# A nanobody against a halobacterial YcfA family protein

The surface covered by the binder joined helices, strand residues and several loops on a YcfA family protein from Halobacteria. The binder was a 125-residue nanobody that met this surface with all three complementarity-determining regions (CDRs). All structures and binding effects described here were computed, and none was tested by experiment.

Target sequence: MGRRRYSGEDVRKVLVNHGPFYVDRIRGDHYILRWEPPADHDSSSRTVPVPDHDDLSTGTLRAIGEQAGMKDFQAFLDWLDRNS

Starting nanobody: EVQLQASGGGFVQPGGSLRLSCAASGYLSSIDAVGWFRQAPGKEREFVSAIHILIDSDTYYADSVKGRFTISRDNSKNTVYLQMNSLRAEDTATYYCAPLNSPKRLGKTSYYGYWGQGTQVTVSS

Backbone model:
């Protein structure tokens, strides 16, 4: 059974526990997640603000997925469902 | 459950290239990452490279292969690839691929369970 609603806490925990991100800092009601690629990697670092809200909008989820480096939005949601 | 099968090994001269494939029996998106490992006779199995299935550019390499090997994925084909260039005699080994659901533990062979069959790469003059 797939989930239709996602909290910022769920998203943050999946990105940290099942992705390469760490919590860099908290800024207001947002957790600022960050990934720094290894030295000599041909990629820029990523910063992903995740609102600390109980029910993130679809637009917010899309923005988070894109900022995290995931182009397939449905795969991102499936990943959240599998790991929340 | 995803099962992974390594293939594409063979015989090659030093300086040559090979591309290994790691084909999944199910959706790659059901796991977090795929790791490549190798084991030469009489040696411990060692980490080679790893890739996250969803997060672009989230790739890792052992120091011994950086700049020579490139890991990639094609999720539409449920396959991860290891492009091996500038091969050396010390790259001779059986190569294995294995799934991981916690990419921050990459490079730790004790966290991979069943290894399945590998594919032999032999680099000789």

Numbering runs sequentially along each chain rather than following an antibody scheme. At the start, CDR1 lay against target H18, W79 and R82. CDR2 reached from target M70 past P20 to H41, and CDR3 met the stretch from V16 to F21. Each trial mutated the working design, the best binder up to that point, and was compared with it.

## Around target H18 and W79

Trial 1 combined S30T, D32L and S102V, and was flagged for a large predicted loss of affinity. Binder S30 had hydrogen-bonded through its backbone to target R82, D32 had bonded to target H18 and W79, and S102 had grazed target N17. The variant could not be placed reliably. Leucine cannot make aspartate's side-chain hydrogen bonds, but any of the mutations could have been responsible.

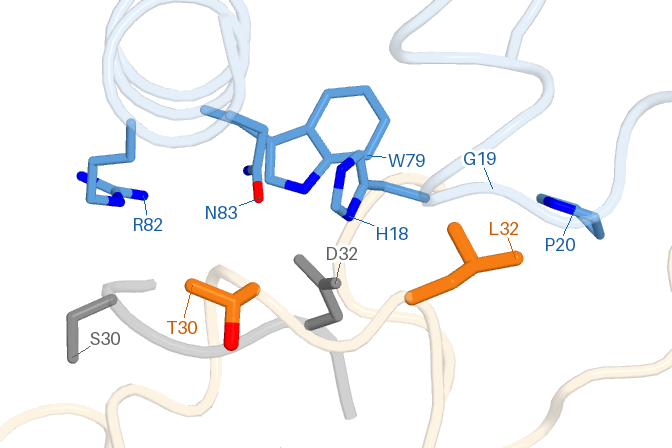
Binder D32L and S30T near target H18, W79 and R82, with old side chains in gray, new ones in orange and target residues in blue. These views use one predicted model apiece and draw its polar contacts as dashes; some don't hold up in repeat predictions, and the text doesn't count them.

In trial 2, I55L seemed to diminish modeled affinity sharply. Binder I55, in CDR2, had rested against target P20 and M70, and leucine yielded no dependable complex. Since these side chains are equally large and similarly hydrophobic, the result suggested that shape mattered here.

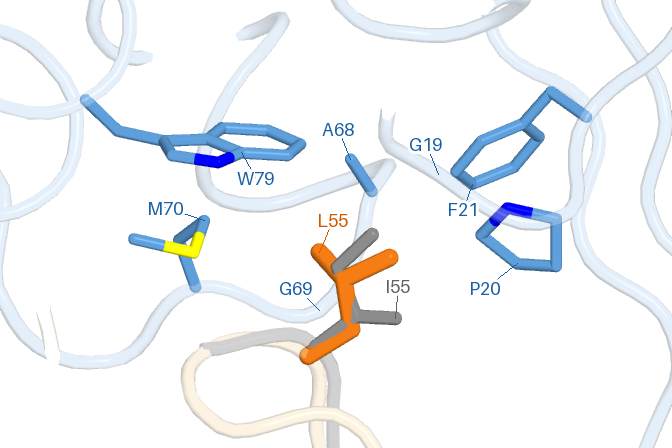
Binder I55L near target P20, F21, M70 and W79.

Given S102G in trial 3, the binder was expected to bind much worse. This CDR3 serine had only brushed target N17, and the variant's placement was uncertain, so contacts did not explain the loss. Serine may have helped to hold the loop's shape.

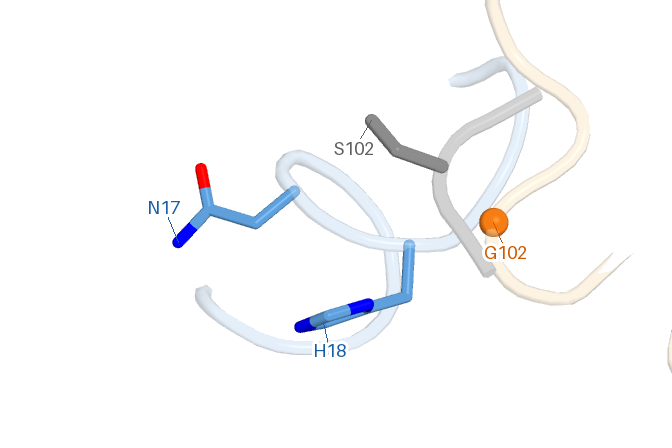
Binder S102G beside target N17 and H18.

Incorporating D32N, L54I and S102A in trial 4 greatly reduced predicted affinity. The mutations removed the charge facing target H18, reshaped the leucine lying against target M70 and W79, and deleted the hydroxyl near target N17. Each was chemically modest, yet together they left no trustworthy binding geometry, and their effects could not be separated.

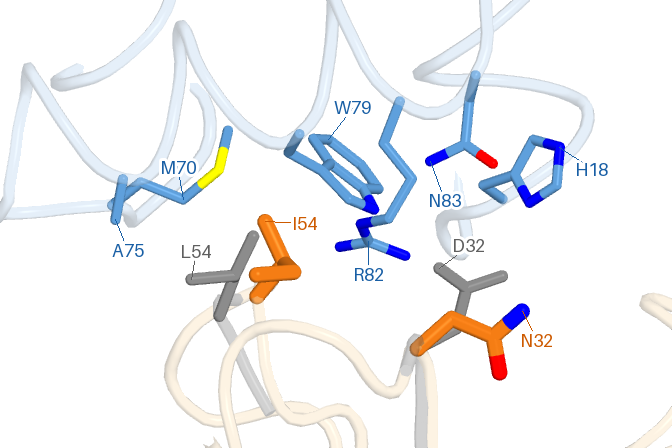
Binder D32N and L54I near target H18, M70 and W79, with the variant laid onto the earlier design's pose.

The binder bearing L54P, in trial 5, was predicted to engage the target far less tightly than the working design. No reliable arrangement replaced the leucine's contacts with target M70 and W79. Proline restricts the backbone and lacks an amide hydrogen, so it may have distorted CDR2.

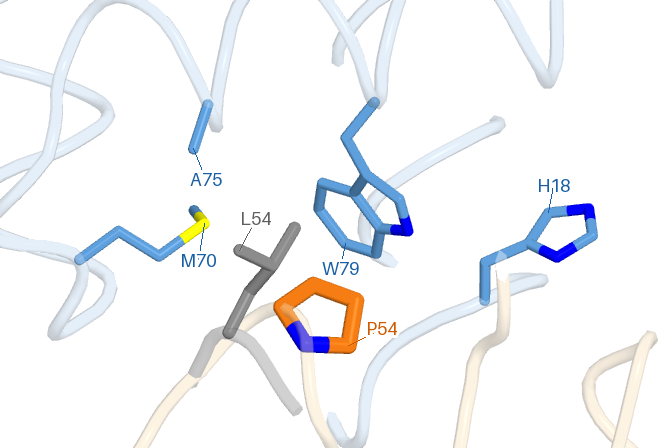
Binder L54P near target M70 and W79, with the variant laid onto the earlier design's pose.

## CDR2 along the target's loops

Trial 6 introduced S57R, and the binder was now predicted to bind more readily. Serine had made a backbone hydrogen bond to target H41 and another hydrogen bond to target S43. Arginine kept only the first. Its positive charge might suit this acidic target loop, but no new contact accounted for the gain. S57R entered the working design.

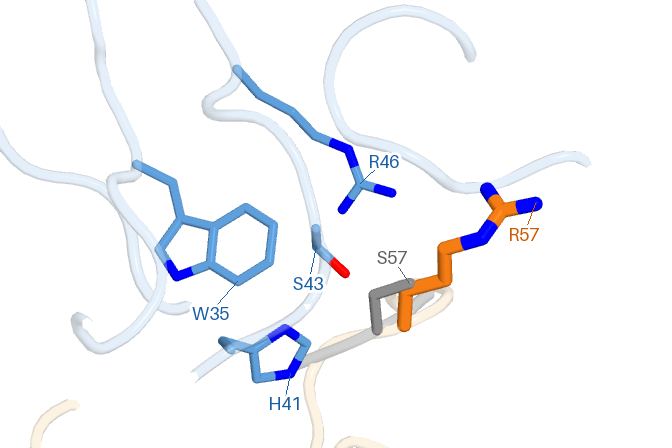
Binder S57R near target W35, H41, S43 and R46.

Trial 7 brought together S30H, I55D and D58N, and drew a flag for a steep fall in predicted affinity. By then binder S30 only skimmed target R82, while I55 lay against target P20 and M70, and D58 against P20. The variant's position was unresolved. Burying aspartate among nonpolar groups was a plausible cost, though it was not tested alone.

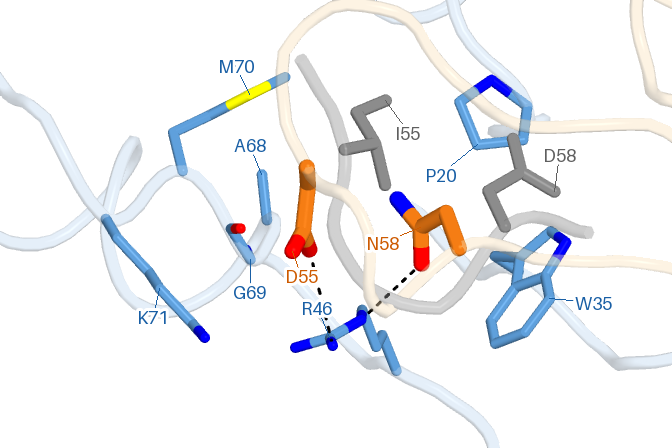
Binder I55D and D58N near target P20, W35, R46 and M70.

In trial 8, D56G appeared to weaken computed affinity severely. Binder D56 had used its backbone to hydrogen-bond with target R46 and the backbone of G69. Glycine retains those bonding groups, but the model gave no credible complex. Its greater flexibility may have loosened the turn that presented them.

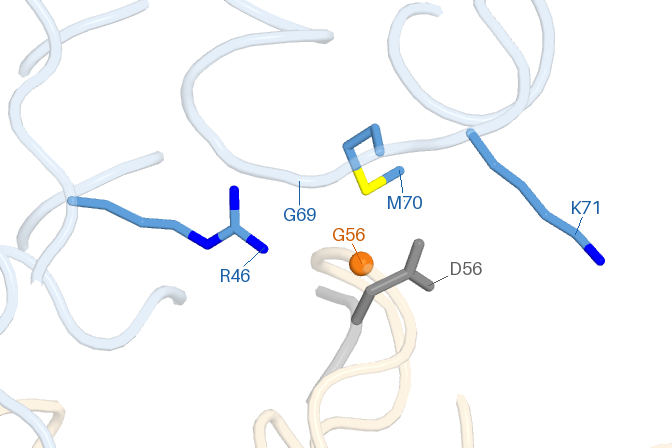
Binder D56G near target R46, G69, M70 and K71.

With L54I alone, in trial 9, the binder was expected to bind worse. The leucine had touched target M70 and W79, whereas the isoleucine variant could not be positioned with certainty. Branching next to the backbone may have suited this part of CDR2 poorly.

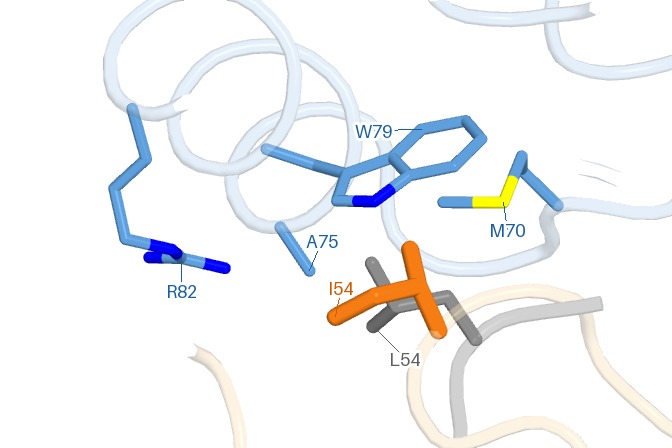
Binder L54I near target M70, A75 and W79.

Incorporating L54Q, D56S and D58W in trial 10 lowered predicted affinity substantially. This put a polar amide where leucine had met target M70 and W79, shortened the residue bonded to target R46 and G69, and added a bulky ring beside target P20. No dependable complex emerged, and the cause remained unassigned.

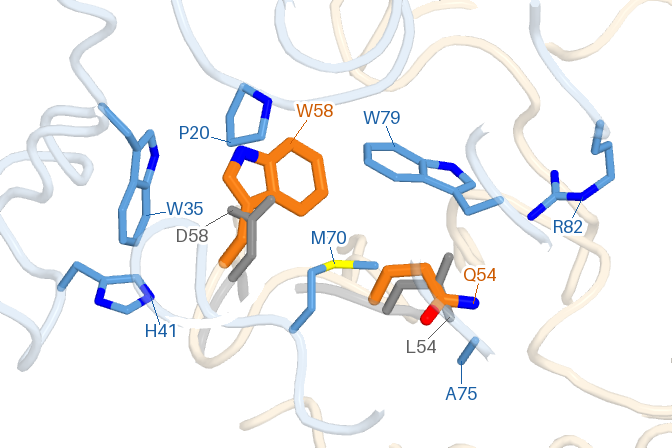
Binder D58W and L54Q near target P20, W35, M70 and W79.

The binder carrying I55W, in trial 11, was modeled as engaging the target much less tightly. Tryptophan offered far more nonpolar surface than isoleucine, but it gave no convincing fit. The space by target P20 and M70 was probably unsuited to so large a ring system.

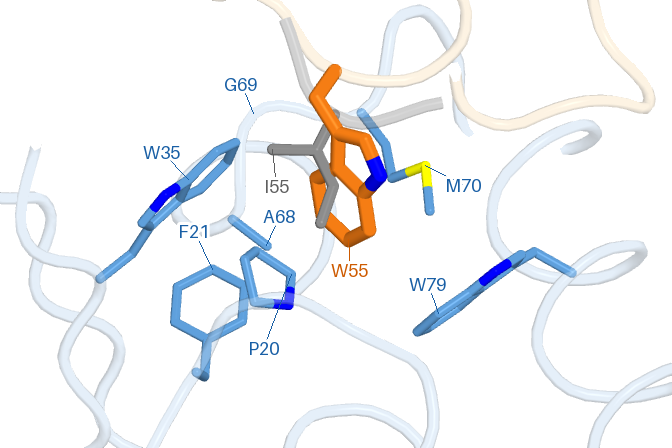
Binder I55W near target P20, F21, M70 and W79.

## Between target W35 and G69

Trial 12 made the mutation D58V, after which predicted binding improved. Aspartate had lain against target P20, and valine touched both P20 and W35. A small hydrocarbon side chain plausibly suited those rings better than a carboxylate, which is costly to shield from water. Elsewhere, binder I55 gained contact with target W79, R57 formed a salt bridge with target D42, and framework Y60 hydrogen-bonded to target W35. D58V was carried forward.

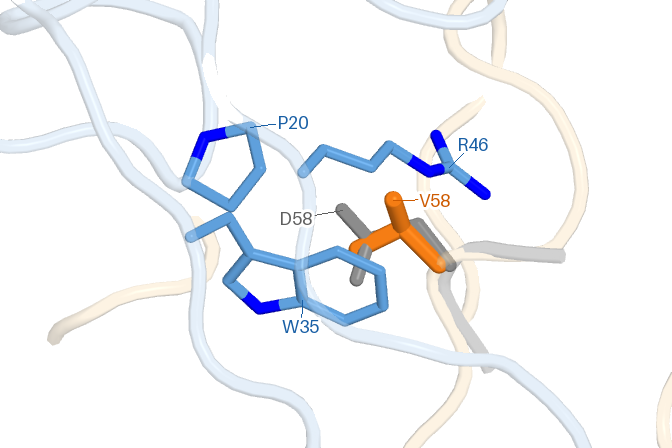
Binder D58V near target P20, W35 and R46.

In trial 13, D56E registered as making little difference to predicted affinity. Glutamate preserved the backbone hydrogen bonds to target R46 and G69 and still lay against G69. A longer acidic side chain thus seemed acceptable where the backbone did the bonding. The working design kept D56.

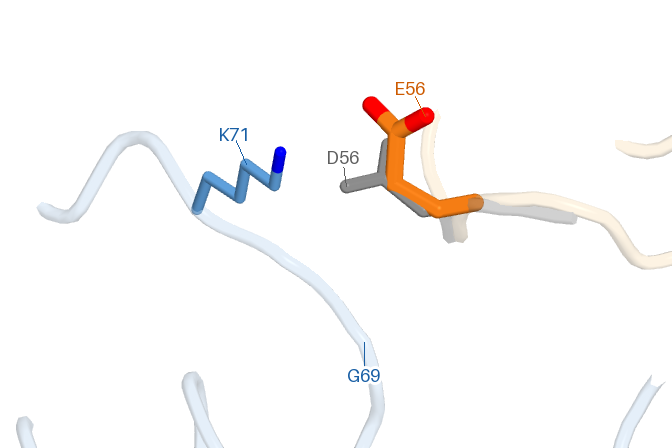
Binder D56E beside target G69 and K71.

R57N, in trial 14, seemed to leave modeled affinity intact. Asparagine retained the backbone bond to target H41 but lost arginine's salt bridge with target D42 and its hydrogen bond to that residue's backbone. Those contacts apparently added little, which argued against charge alone explaining the earlier gain from S57R. R57 stayed.

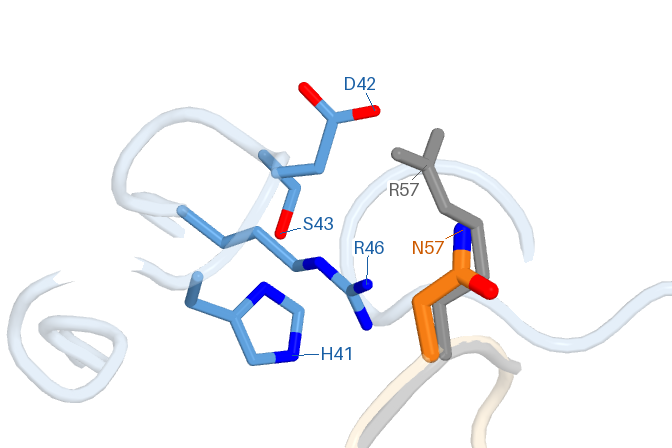
Binder R57N near target H41, D42 and S43.

## The P20 patch and its rim

Given I55T in trial 15, the binder was predicted to bind far worse. Isoleucine now nestled among target P20, F21, G69, M70 and W79, but threonine reached only P20. Binder L54 also lost target M70, while H52 gained contacts with target G19 and P20. Threonine shares isoleucine's branching, so its smaller size and polar hydroxyl probably left the patch poorly filled.

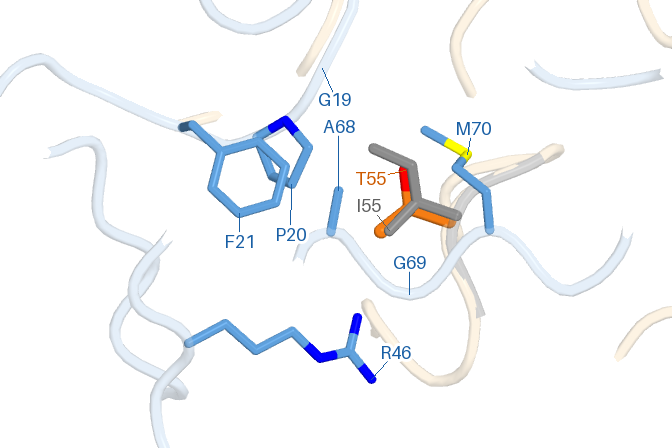
Binder I55T near target P20, F21, G69 and M70.

Incorporating S30P, D32E and V58A in trial 16 cut predicted affinity heavily. The mutations constrained the backbone near target R82, lengthened the acid bonded to target H18, and trimmed the valine touching target P20 and W35. Each offered a possible explanation, but the complex was too uncertain to distinguish among them.

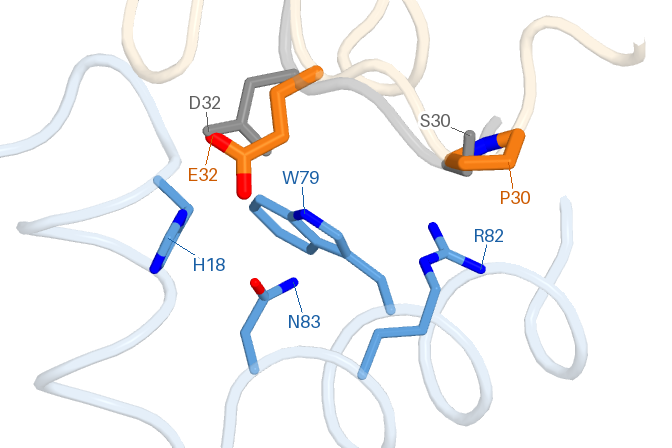
Binder D32E and S30P near target H18, W79 and R82.

The binder bearing I55F, in trial 17, was computed to hold the target far less tightly than the working design. Phenylalanine kept target P20, F21, M70 and W79 and reached L15 and A68, but it lost G69, and binder K104 lost its contact with target P20. The ring may have gained its reach by disturbing the neighboring fit.

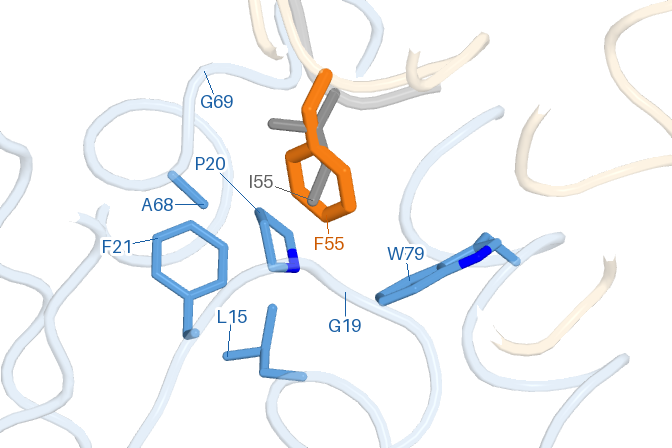
Binder I55F near target L15, P20, F21, A68 and W79.

Trial 18 placed I55W in the design that now contained V58, and predicted binding fell steeply. As before, no reliable complex took the place of isoleucine's fit around target P20 and M70. The nearby valine had apparently made no room for tryptophan.

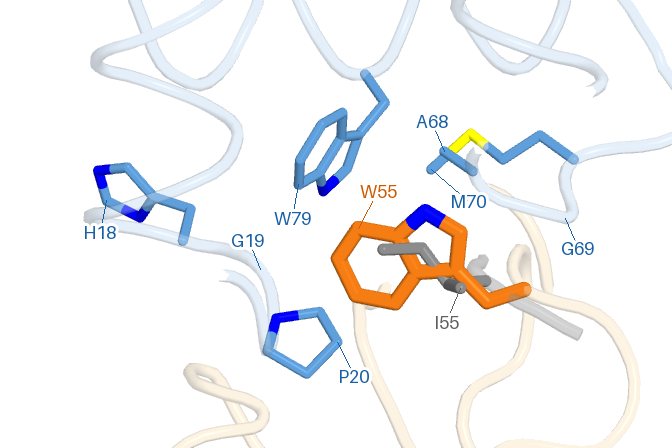
Binder I55W near target P20, G69, M70 and W79.

Trial 19 combined S30A, L54S and P103I, and was flagged for a predicted gain in affinity. Binder A30 grazed target R82 as serine had, and S54 still touched target M70 and W79. In CDR3, P103 had rested on target G19, whereas I103 lay against P20. Binder R57 lost its salt bridge with target D42. Added nonpolar contact at P20 may have helped, but no mutation could be credited individually. All three were kept.

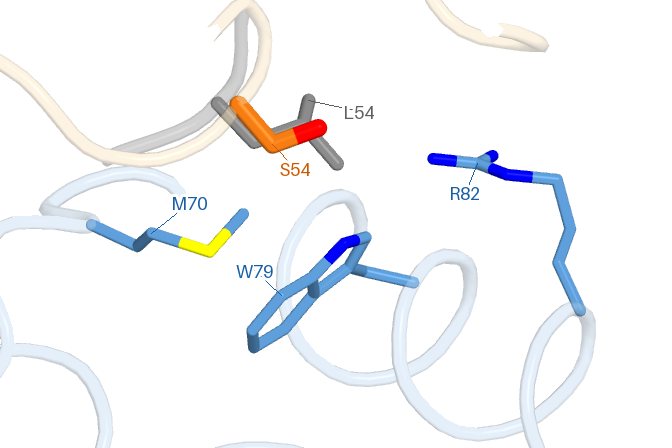
Binder L54S near target M70, W79 and R82.

## The interface as a whole

The best design carried S30A, L54S, S57R, D58V and P103I. Its predicted binding was far better than that of the start, and its interface was modeled with confidence.

Final nanobody: EVQLQASGGGFVQPGGSLRLSCAASGYLSAIDAVGWFRQAPGKEREFVSAIHISIDRVTYYADSVKGRFTISRDNSKNTVYLQMNSLRAEDTATYYCAPLNSIKRLGKTSYYGYWGQGTQVTVSS

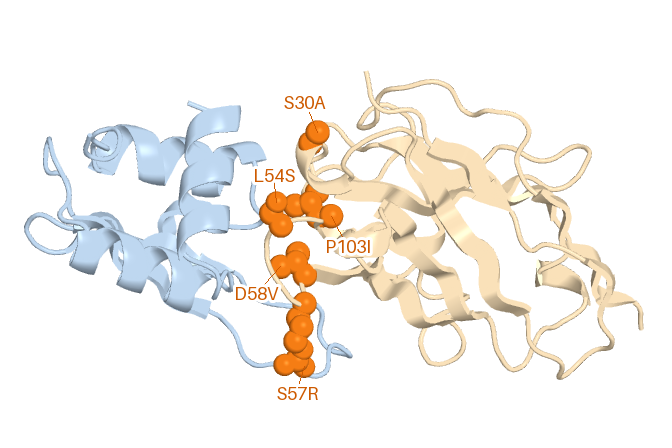
The final complex, with the target in pale blue, the binder in pale orange and side chains that differ from the start as orange spheres.

The predictions favored compact nonpolar side chains around target P20, supplied by binder I55, V58 and I103. Position 55 was especially exacting: leucine, threonine, phenylalanine and tryptophan each fared far worse than isoleucine. Valine was preferred to aspartate at 58. Position 54 accepted leucine or, alongside other mutations, serine, while proline and isoleucine were disfavored.

Polar contacts surrounded this center. Binder D56 and R57 bonded through their backbones to target R46, G69 and H41, with glutamate an acceptable alternative at 56 and asparagine at 57. Binder D32 and H52 held target H18, K104 bonded to the backbone of target V16 and F21, and framework Y60 and K66 met target W35 and D40, respectively. None of these last five positions was mutated alone, so their side-chain requirements remained open.

Overall, the models favored keeping I55, flanking it with modest hydrophobic groups and preserving the CDR2 backbone bonds, while avoiding bulky rings at 55 and glycine at 56 or 102.